Engineer: The starting design is a 69-residue minibinder against a Fido domain-containing protein from Lactiplantibacillus fabifermentans.

Target: MTVYLDAVQLQAMNKQLLAGTGERSFVRNSAGLDSIENLPKQRFFGTEAYPSLPAKLGITYIKLINLHCFEDANKRTAALALAMLADLNGWVLTYSNEELADLTIKVAALNDAQLDYDALYLAIENHLQPR

Starting binder: MDEAEEEIRRYRSKYAGYRLSRAELESLLGDAAEDMSPEELERYREAFSRRLVDFFVAFRKRLGRGKRD

Structure prediction before any mutation:
Amino acid sequence: MTVYLDAVQLQAMNKQLLAGTGERSFVRNSAGLDSIENLPKQRFFGTEAYPSLPAKLGITYIKLINLHCFEDANKRTAALALAMLADLNGWVLTYSNEELADLTIKVAALNDAQLDYDALYLAIENHLQPR
Amino acid sequence: MDEAEEEIRRYRSKYAGYRLSRAELESLLGDAAEDMSPEELERYREAFSRRLVDFFVAFRKRLGRGKRD
């Protein structure tokens, strides 16, 4: 059974990422955060919109980067969530932290028309190994 | 050493030996924590602590001082 992250877990990640600098963790867009929680579960007419684990991981990651649900650390929160969600589903994300930072910044720089979602899902799939 | 490197050094020093509380760890892991062995929980605790530092470093180097991410 697929494990998903909820809004409380996402907020906890943001809080921990900001604790070291003394900056507050603040949710700017709680509706957006609730939407992200539900997005990987979405179905249309009984068919999952994101049927594979890489697609579920990818869409969660992309929206955490781009919806700016938090005042700060949206990119770091997205990167942490990607690695943790993979791990909770029995997979190790094999990107180094430097590679993940590079990927995250690249995704953030692309608008929706420029981002090739399927290519991102494939890249994630190629960086998953069984735990 | 420039100001970004000084900030990174201070951040690493502040987090040397930092340890997430059980409550903090449970908030990160959600209900999955209930079924984890002590060894698995410690693996997550160590991994989270390391990633918090490494992500600060990796993103600060790329985005520069004072930028939100």

How does it sit?

Analyst: All structures and binding outcomes here are computed, not measured. The binder's helix 4 lies across the target's helices, with Phe48, Phe55 and Phe59 against a largely nonpolar surface and Arg43 and Arg62 pairing with acidic side chains. Its helices 1 and 2 cover the target's Gln9 to Thr21, and its tail meets the target loop around Asp72.

Engineer: Is the F59L mutant predicted to bind worse?

Analyst: Yes, worse. The binder's Phe59, in helix 4, touches the target's Lys75, Arg76, Ala79, Ala101, Thr104 and Ile105. Leucine reaches only Lys75 and Ile105, and is probably too small to fill the site.

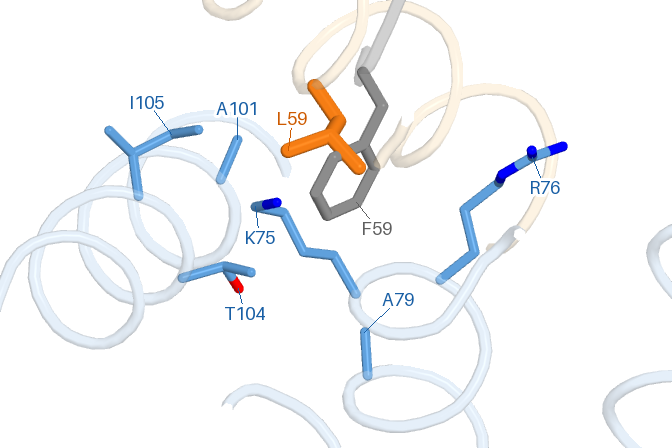
F59L near target Lys75, Arg76 and Ile105, with the old side chain gray, the new one orange and target residues blue. Only one of the repeated predictions is pictured each time, with dashes for its possible hydrogen bonds; a bond that most other predictions lack is treated as absent in the text.

Engineer: What happens to predicted binding with R43Y?

Analyst: It stays about level. In helix 4, tyrosine trades a salt bridge to the target's Asp87 for a hydrogen bond and packing, and removes a like charge beside its Arg131. These effects may cancel.

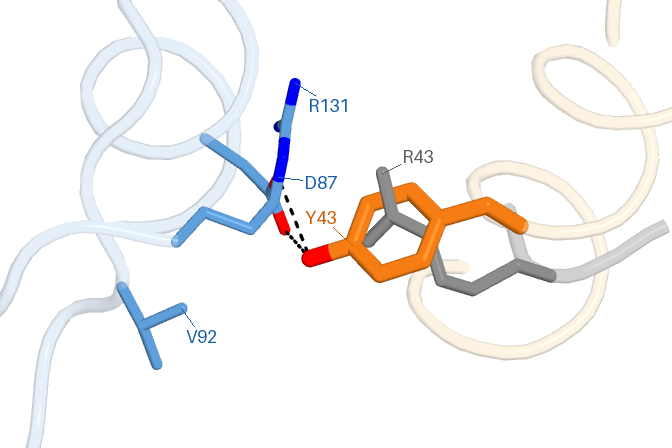
R43Y with target Asp87 and Arg131.

Engineer: Assume L28Q+F55W. Is binding predicted to drop?

Analyst: Yes, sharply, and no reliable pose emerges. The binder's Leu28, in helix 2, normally rests on the target's Ala12, Met13 and Gln16, and its Phe55 on a patch around target Leu80. Added polarity or added bulk could be responsible.

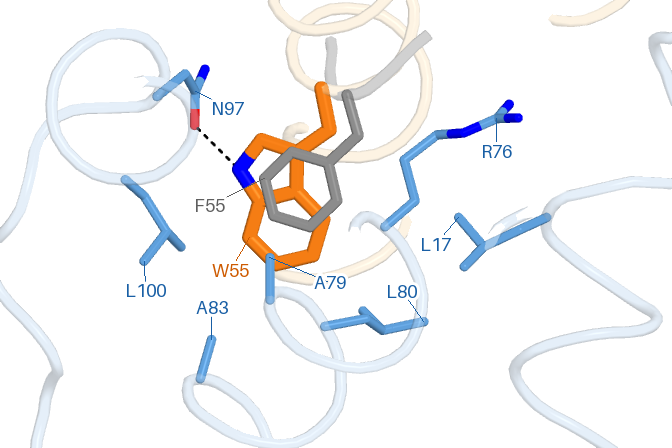
F55W with target Ala79, Leu80 and Leu100.

Engineer: Is R68K expected to keep, gain or lose binding?

Analyst: Likely to keep it. In the binder's tail, lysine preserves the salt bridge to the target's Glu71 and the contact with its Asp72.

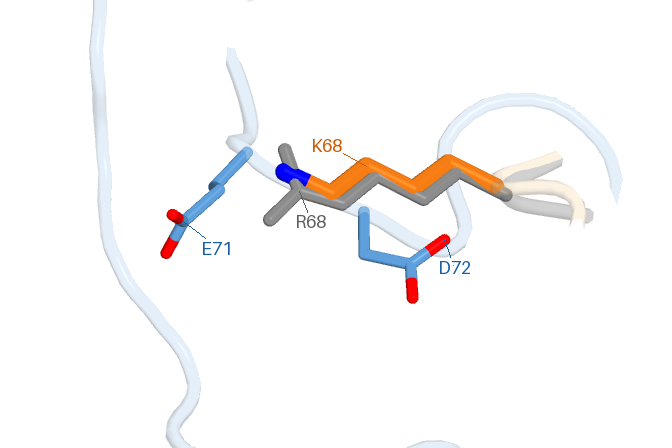
R68K with target Glu71 and Asp72.

Engineer: What's the predicted outcome of F59Q+R68N?

Analyst: A large reduction. The binder's Gln59 packs only against the target's Arg76, while its Asn68 swaps the salt bridge for a backbone hydrogen bond to target Asp72. Given F59L, I suspect the missing ring, though the changes aren't separated.

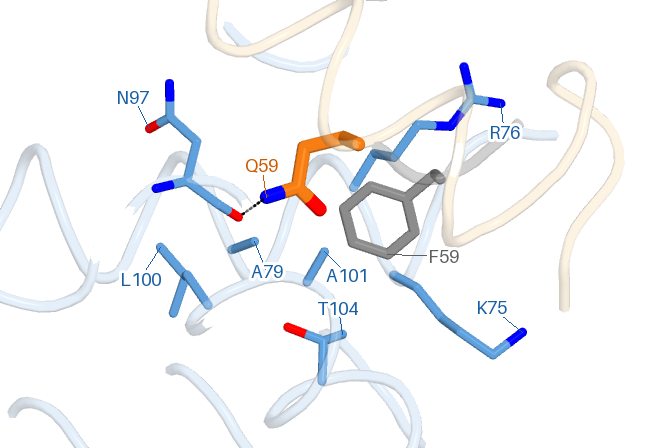
F59Q with target Arg76, Ala79 and Ala101.

Engineer: Is Y18F+F56Y predicted to bind worse?

Analyst: No, about equally. The binder's loop residue 18 loses its hydroxyl and its hydrogen bond to the target's Gln16, while Tyr56 in helix 4 still leans on target Thr21. That hydrogen bond looks dispensable.

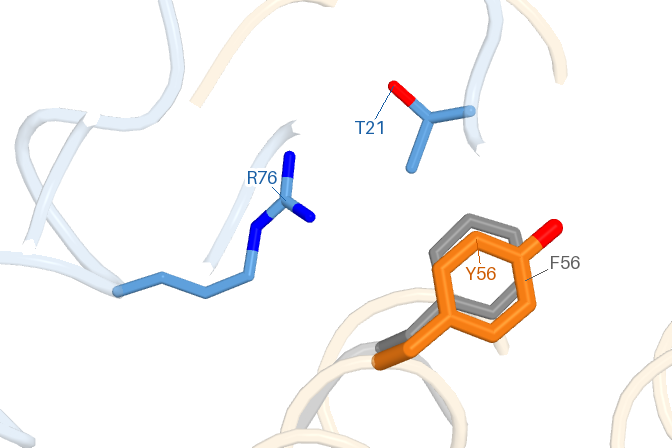
F56Y with target Thr21 and Arg76.

Engineer: With R68F+D69N, what happens to predicted binding?

Analyst: It holds roughly steady. Both tail residues lose stable contact, including salt bridges to the target's Glu71 and Arg76 and hydrogen bonds to its backbone. The tail apparently contributes less than its contacts suggest.

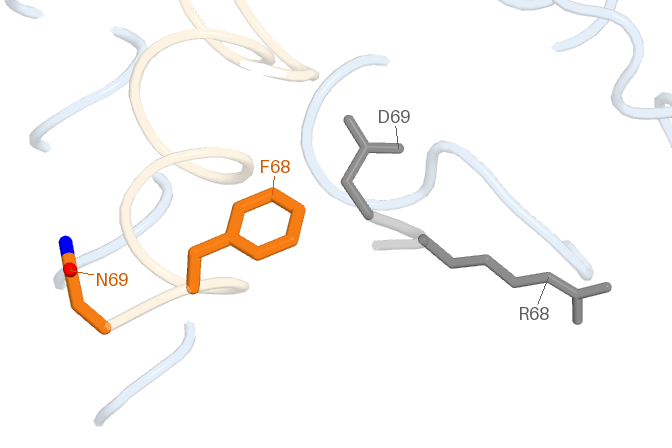
R68F+D69N, with the old binder laid onto the new pose and no target residue near enough to draw.

Engineer: Given E40Y+R51K, is binding predicted to drop?

Analyst: No, it should stay level. In helix 4, Tyr40 gains packing and a hydrogen bond with the target's Arg131, to no evident benefit. The binder's Lys51, like arginine, touches target Leu80 and hydrogen-bonds to target Asn97.

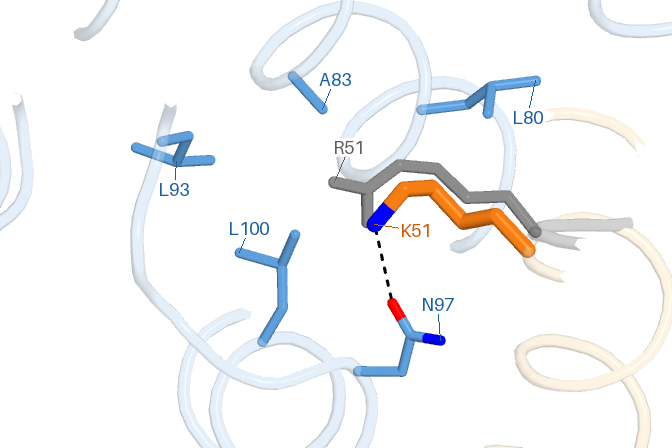
R51K with target Leu80 and Asn97.

Engineer: Should F55Y+F59Q keep, gain or lose binding?

Analyst: It is predicted to lose a great deal. The binder's Tyr55 keeps the target's Ala79 and Leu80 but loses its Arg76, Asn97 and Leu100. The binder's Gln59 leaves the ring's old partners for target Asn97. Both changes add polarity where nonpolar packing probably matters.

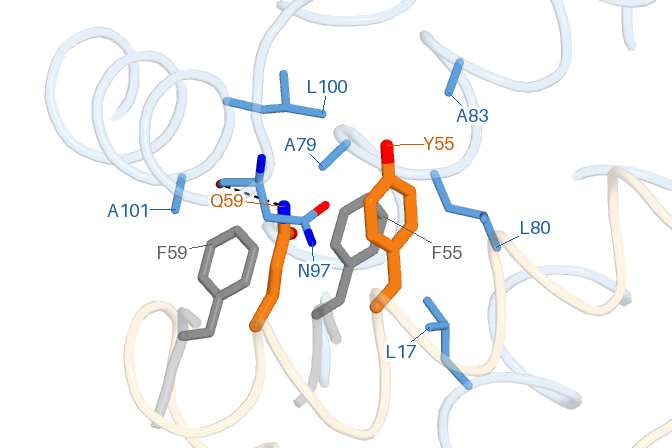
F55Y+F59Q with target Ala79, Leu80 and Asn97.

Engineer: What's the computed outcome of A32V+R62Y?

Analyst: A steep reduction. Val32, in helix 3, gains packing on the target's Val3 and Leu88. The binder's Tyr62 keeps much of arginine's packing but cannot form its salt bridges to target Glu98 and Asp102. Lost charge pairing is plausible, though valine may also contribute.

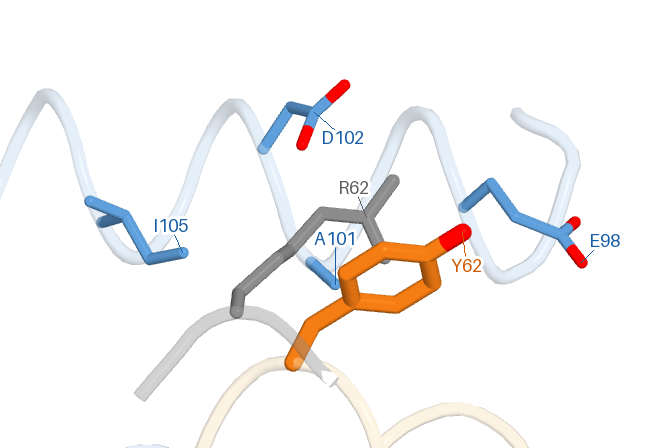
R62Y with target Glu98 and Asp102.

Engineer: Is R51M predicted to bind worse?

Analyst: No, better, and it becomes the working design. In helix 4, methionine gives up the hydrogen bond to the target's Asn97 and packs on its Ala83 as well as Leu80. An uncharged, flexible chain probably suits this nonpolar patch better than arginine or lysine.

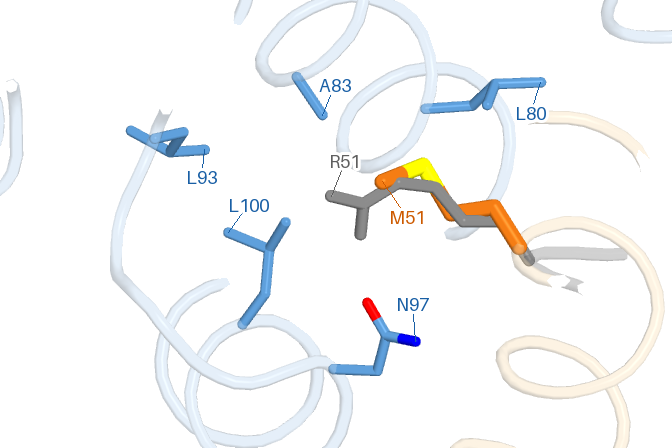
R51M with target Leu80, Ala83 and Asn97.

Engineer: Add S27A+L63Y to that. What happens to predicted binding?

Analyst: It decreases. Position 27, in helix 2, only grazes the target either way. Tyr63, in helix 4, touches target Lys75 as well as Ile105, but the binder's Phe59 loses Ile105 and its Phe55 loses target Arg76. Crowding is possible, though those contacts also vanish in mutants that hold level.

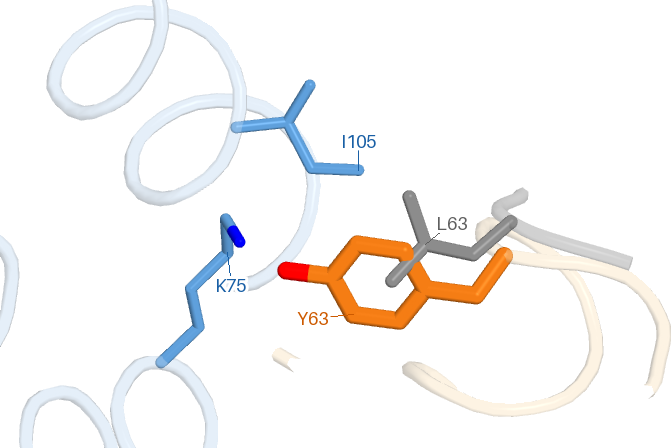
L63Y with target Lys75 and Ile105.

Engineer: Assume Y15W+K61I instead. Is binding predicted to drop?

Analyst: Yes, it falls. Trp15, in helix 1, still covers the target's Gly20 but loses tyrosine's hydrogen bond to that backbone. Ile61, in helix 4, loses lysine's salt bridge to target Glu98. Either loss could matter.

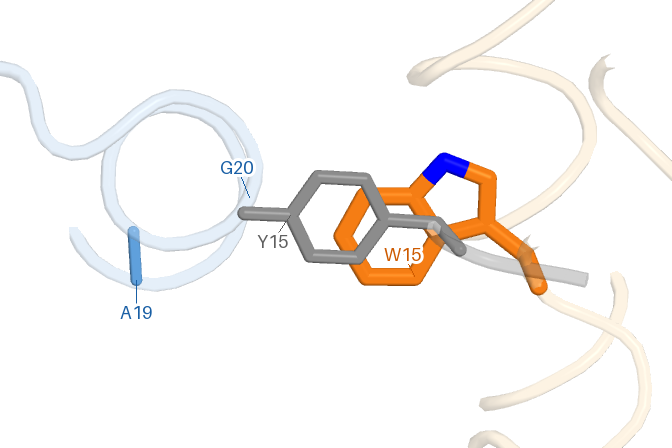
Y15W with target Ala19 and Gly20.

Engineer: Is E24M+K61Q expected to keep, gain or lose binding?

Analyst: Likely to lose it. Met24, in helix 2, packs on the target's Gln16 as glutamate does. The salt bridges from binder positions 61 and 62 to target Glu98 both disappear. Both mutants lacking Lys61 fare worse, which suggests its charge helps, although neither isolates it.

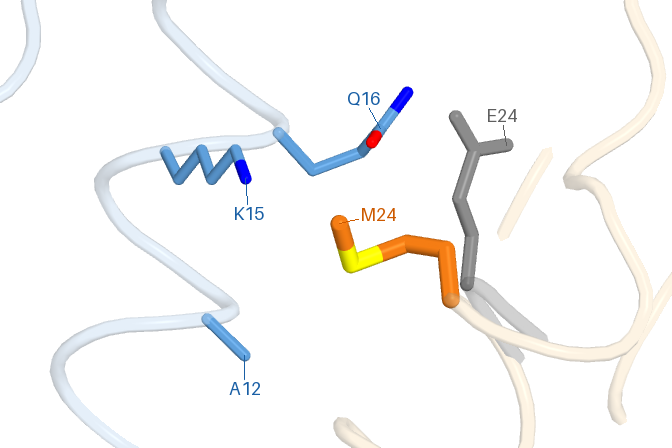
E24M with target Ala12, Lys15 and Gln16.

Engineer: What's the predicted outcome of L63W+R68K?

Analyst: A reduction. The binder's Trp63 spreads over the target's Lys75, Arg76 and Ile105, and its Phe55 and Phe59 lose the same contacts as with Tyr63. Its Lys68 only brushes target Asp72. Since R68K alone is neutral in the starting design, the bulky ring is the likelier cause.

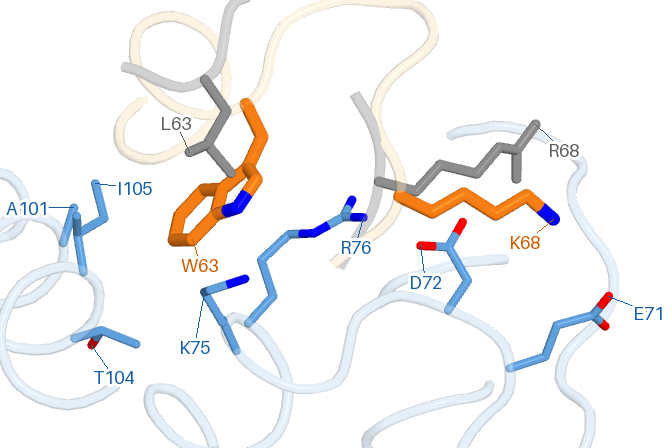
L63W+R68K with target Asp72, Lys75, Arg76 and Ile105.

Engineer: Is F48L+L52I predicted to bind worse?

Analyst: No, better, so both changes join R51M in the working design. In helix 4, Leu48 still packs on the target's Met84, and Ile52 on its Gln16 and Leu17. The binder's Leu28 regains target Gln16. The fit may be snugger, but such similar contacts don't really explain the gain.

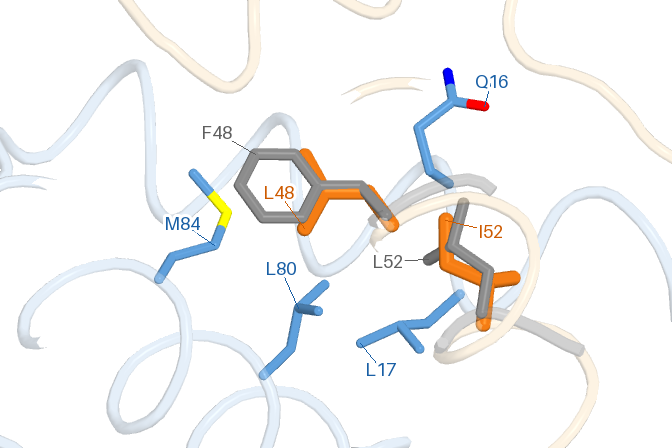
F48L+L52I with target Gln16, Leu17 and Met84.

Engineer: What happens to predicted binding with R68K on this working design?

Analyst: It stays put. Lysine again keeps the tail's salt bridge to the target's Glu71 and its packing on target Asp72. The working design retains arginine.

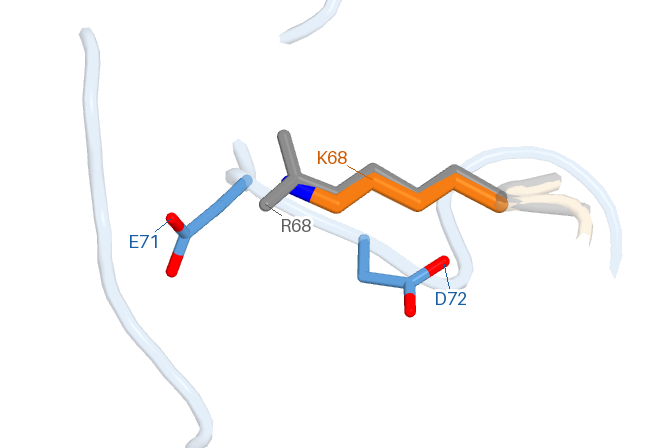
R68K with target Glu71 and Asp72.

Engineer: Assume L29Y+D54R. Is binding predicted to drop?

Analyst: Yes, by a lot. Tyr29, in helix 2, adds packing on the target's Leu88, while Arg54, in helix 4, loses aspartate's hydrogen bond to target Asn97. The binder's Glu40 and Arg43 also lose salt bridges to target Arg131 and Asp87. The ring may disturb that end of the interface, but the charge reversal could equally be responsible.

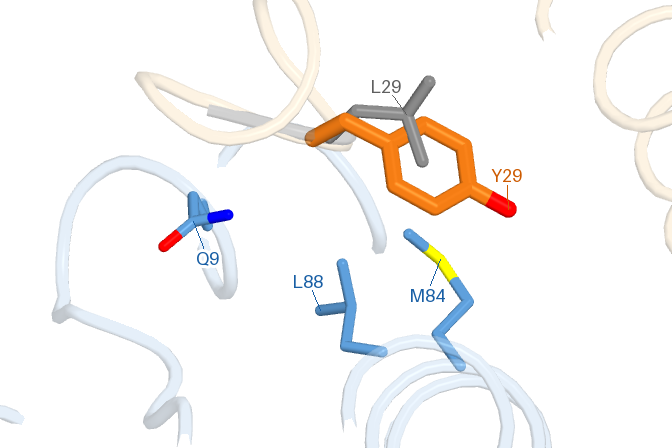
L29Y with target Gln9, Met84 and Leu88.

Engineer: Which design comes out best overall?

Analyst: The one carrying F48L+R51M+L52I. It is predicted to bind better than the start, with a confidently modelled interface.

Final binder: MDEAEEEIRRYRSKYAGYRLSRAELESLLGDAAEDMSPEELERYREALSRMIVDFFVAFRKRLGRGKRD

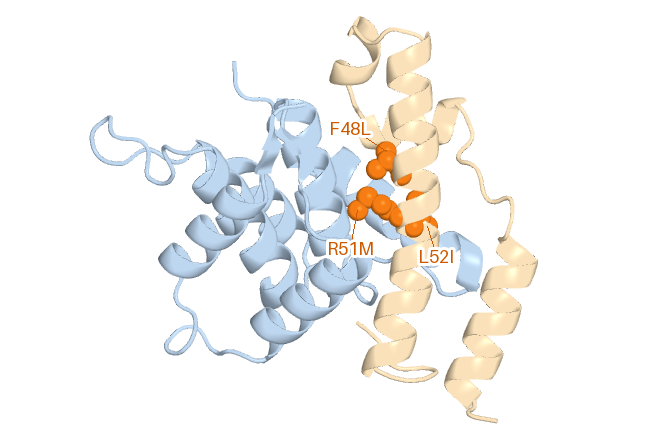
The final complex, with the target pale blue, the binder pale orange and the side chains that differ from the start as orange spheres.

Engineer: What does this target want from a binder?

Analyst: The predictions favor a nonpolar face on the binder's helix 4. That means phenylalanine at 59, between the target's Lys75 and Ile105, methionine at 51 against its Leu80 and Ala83, and the pair Leu48 and Ile52. On evidence from combined changes, they also favor keeping the binder's Phe55, Leu28 and Tyr15, its Asp54 beside target Asn97, and its positive Lys61 and Arg62 facing target Glu98 and Asp102.

The binder's tail and positions 18, 40, 43 and 56 look more tolerant. The predictions disfavor smaller or polar side chains at 59 and, less certainly, larger rings at 55, aromatics at 29 or 63, and removing the positive charge at 61 or 62.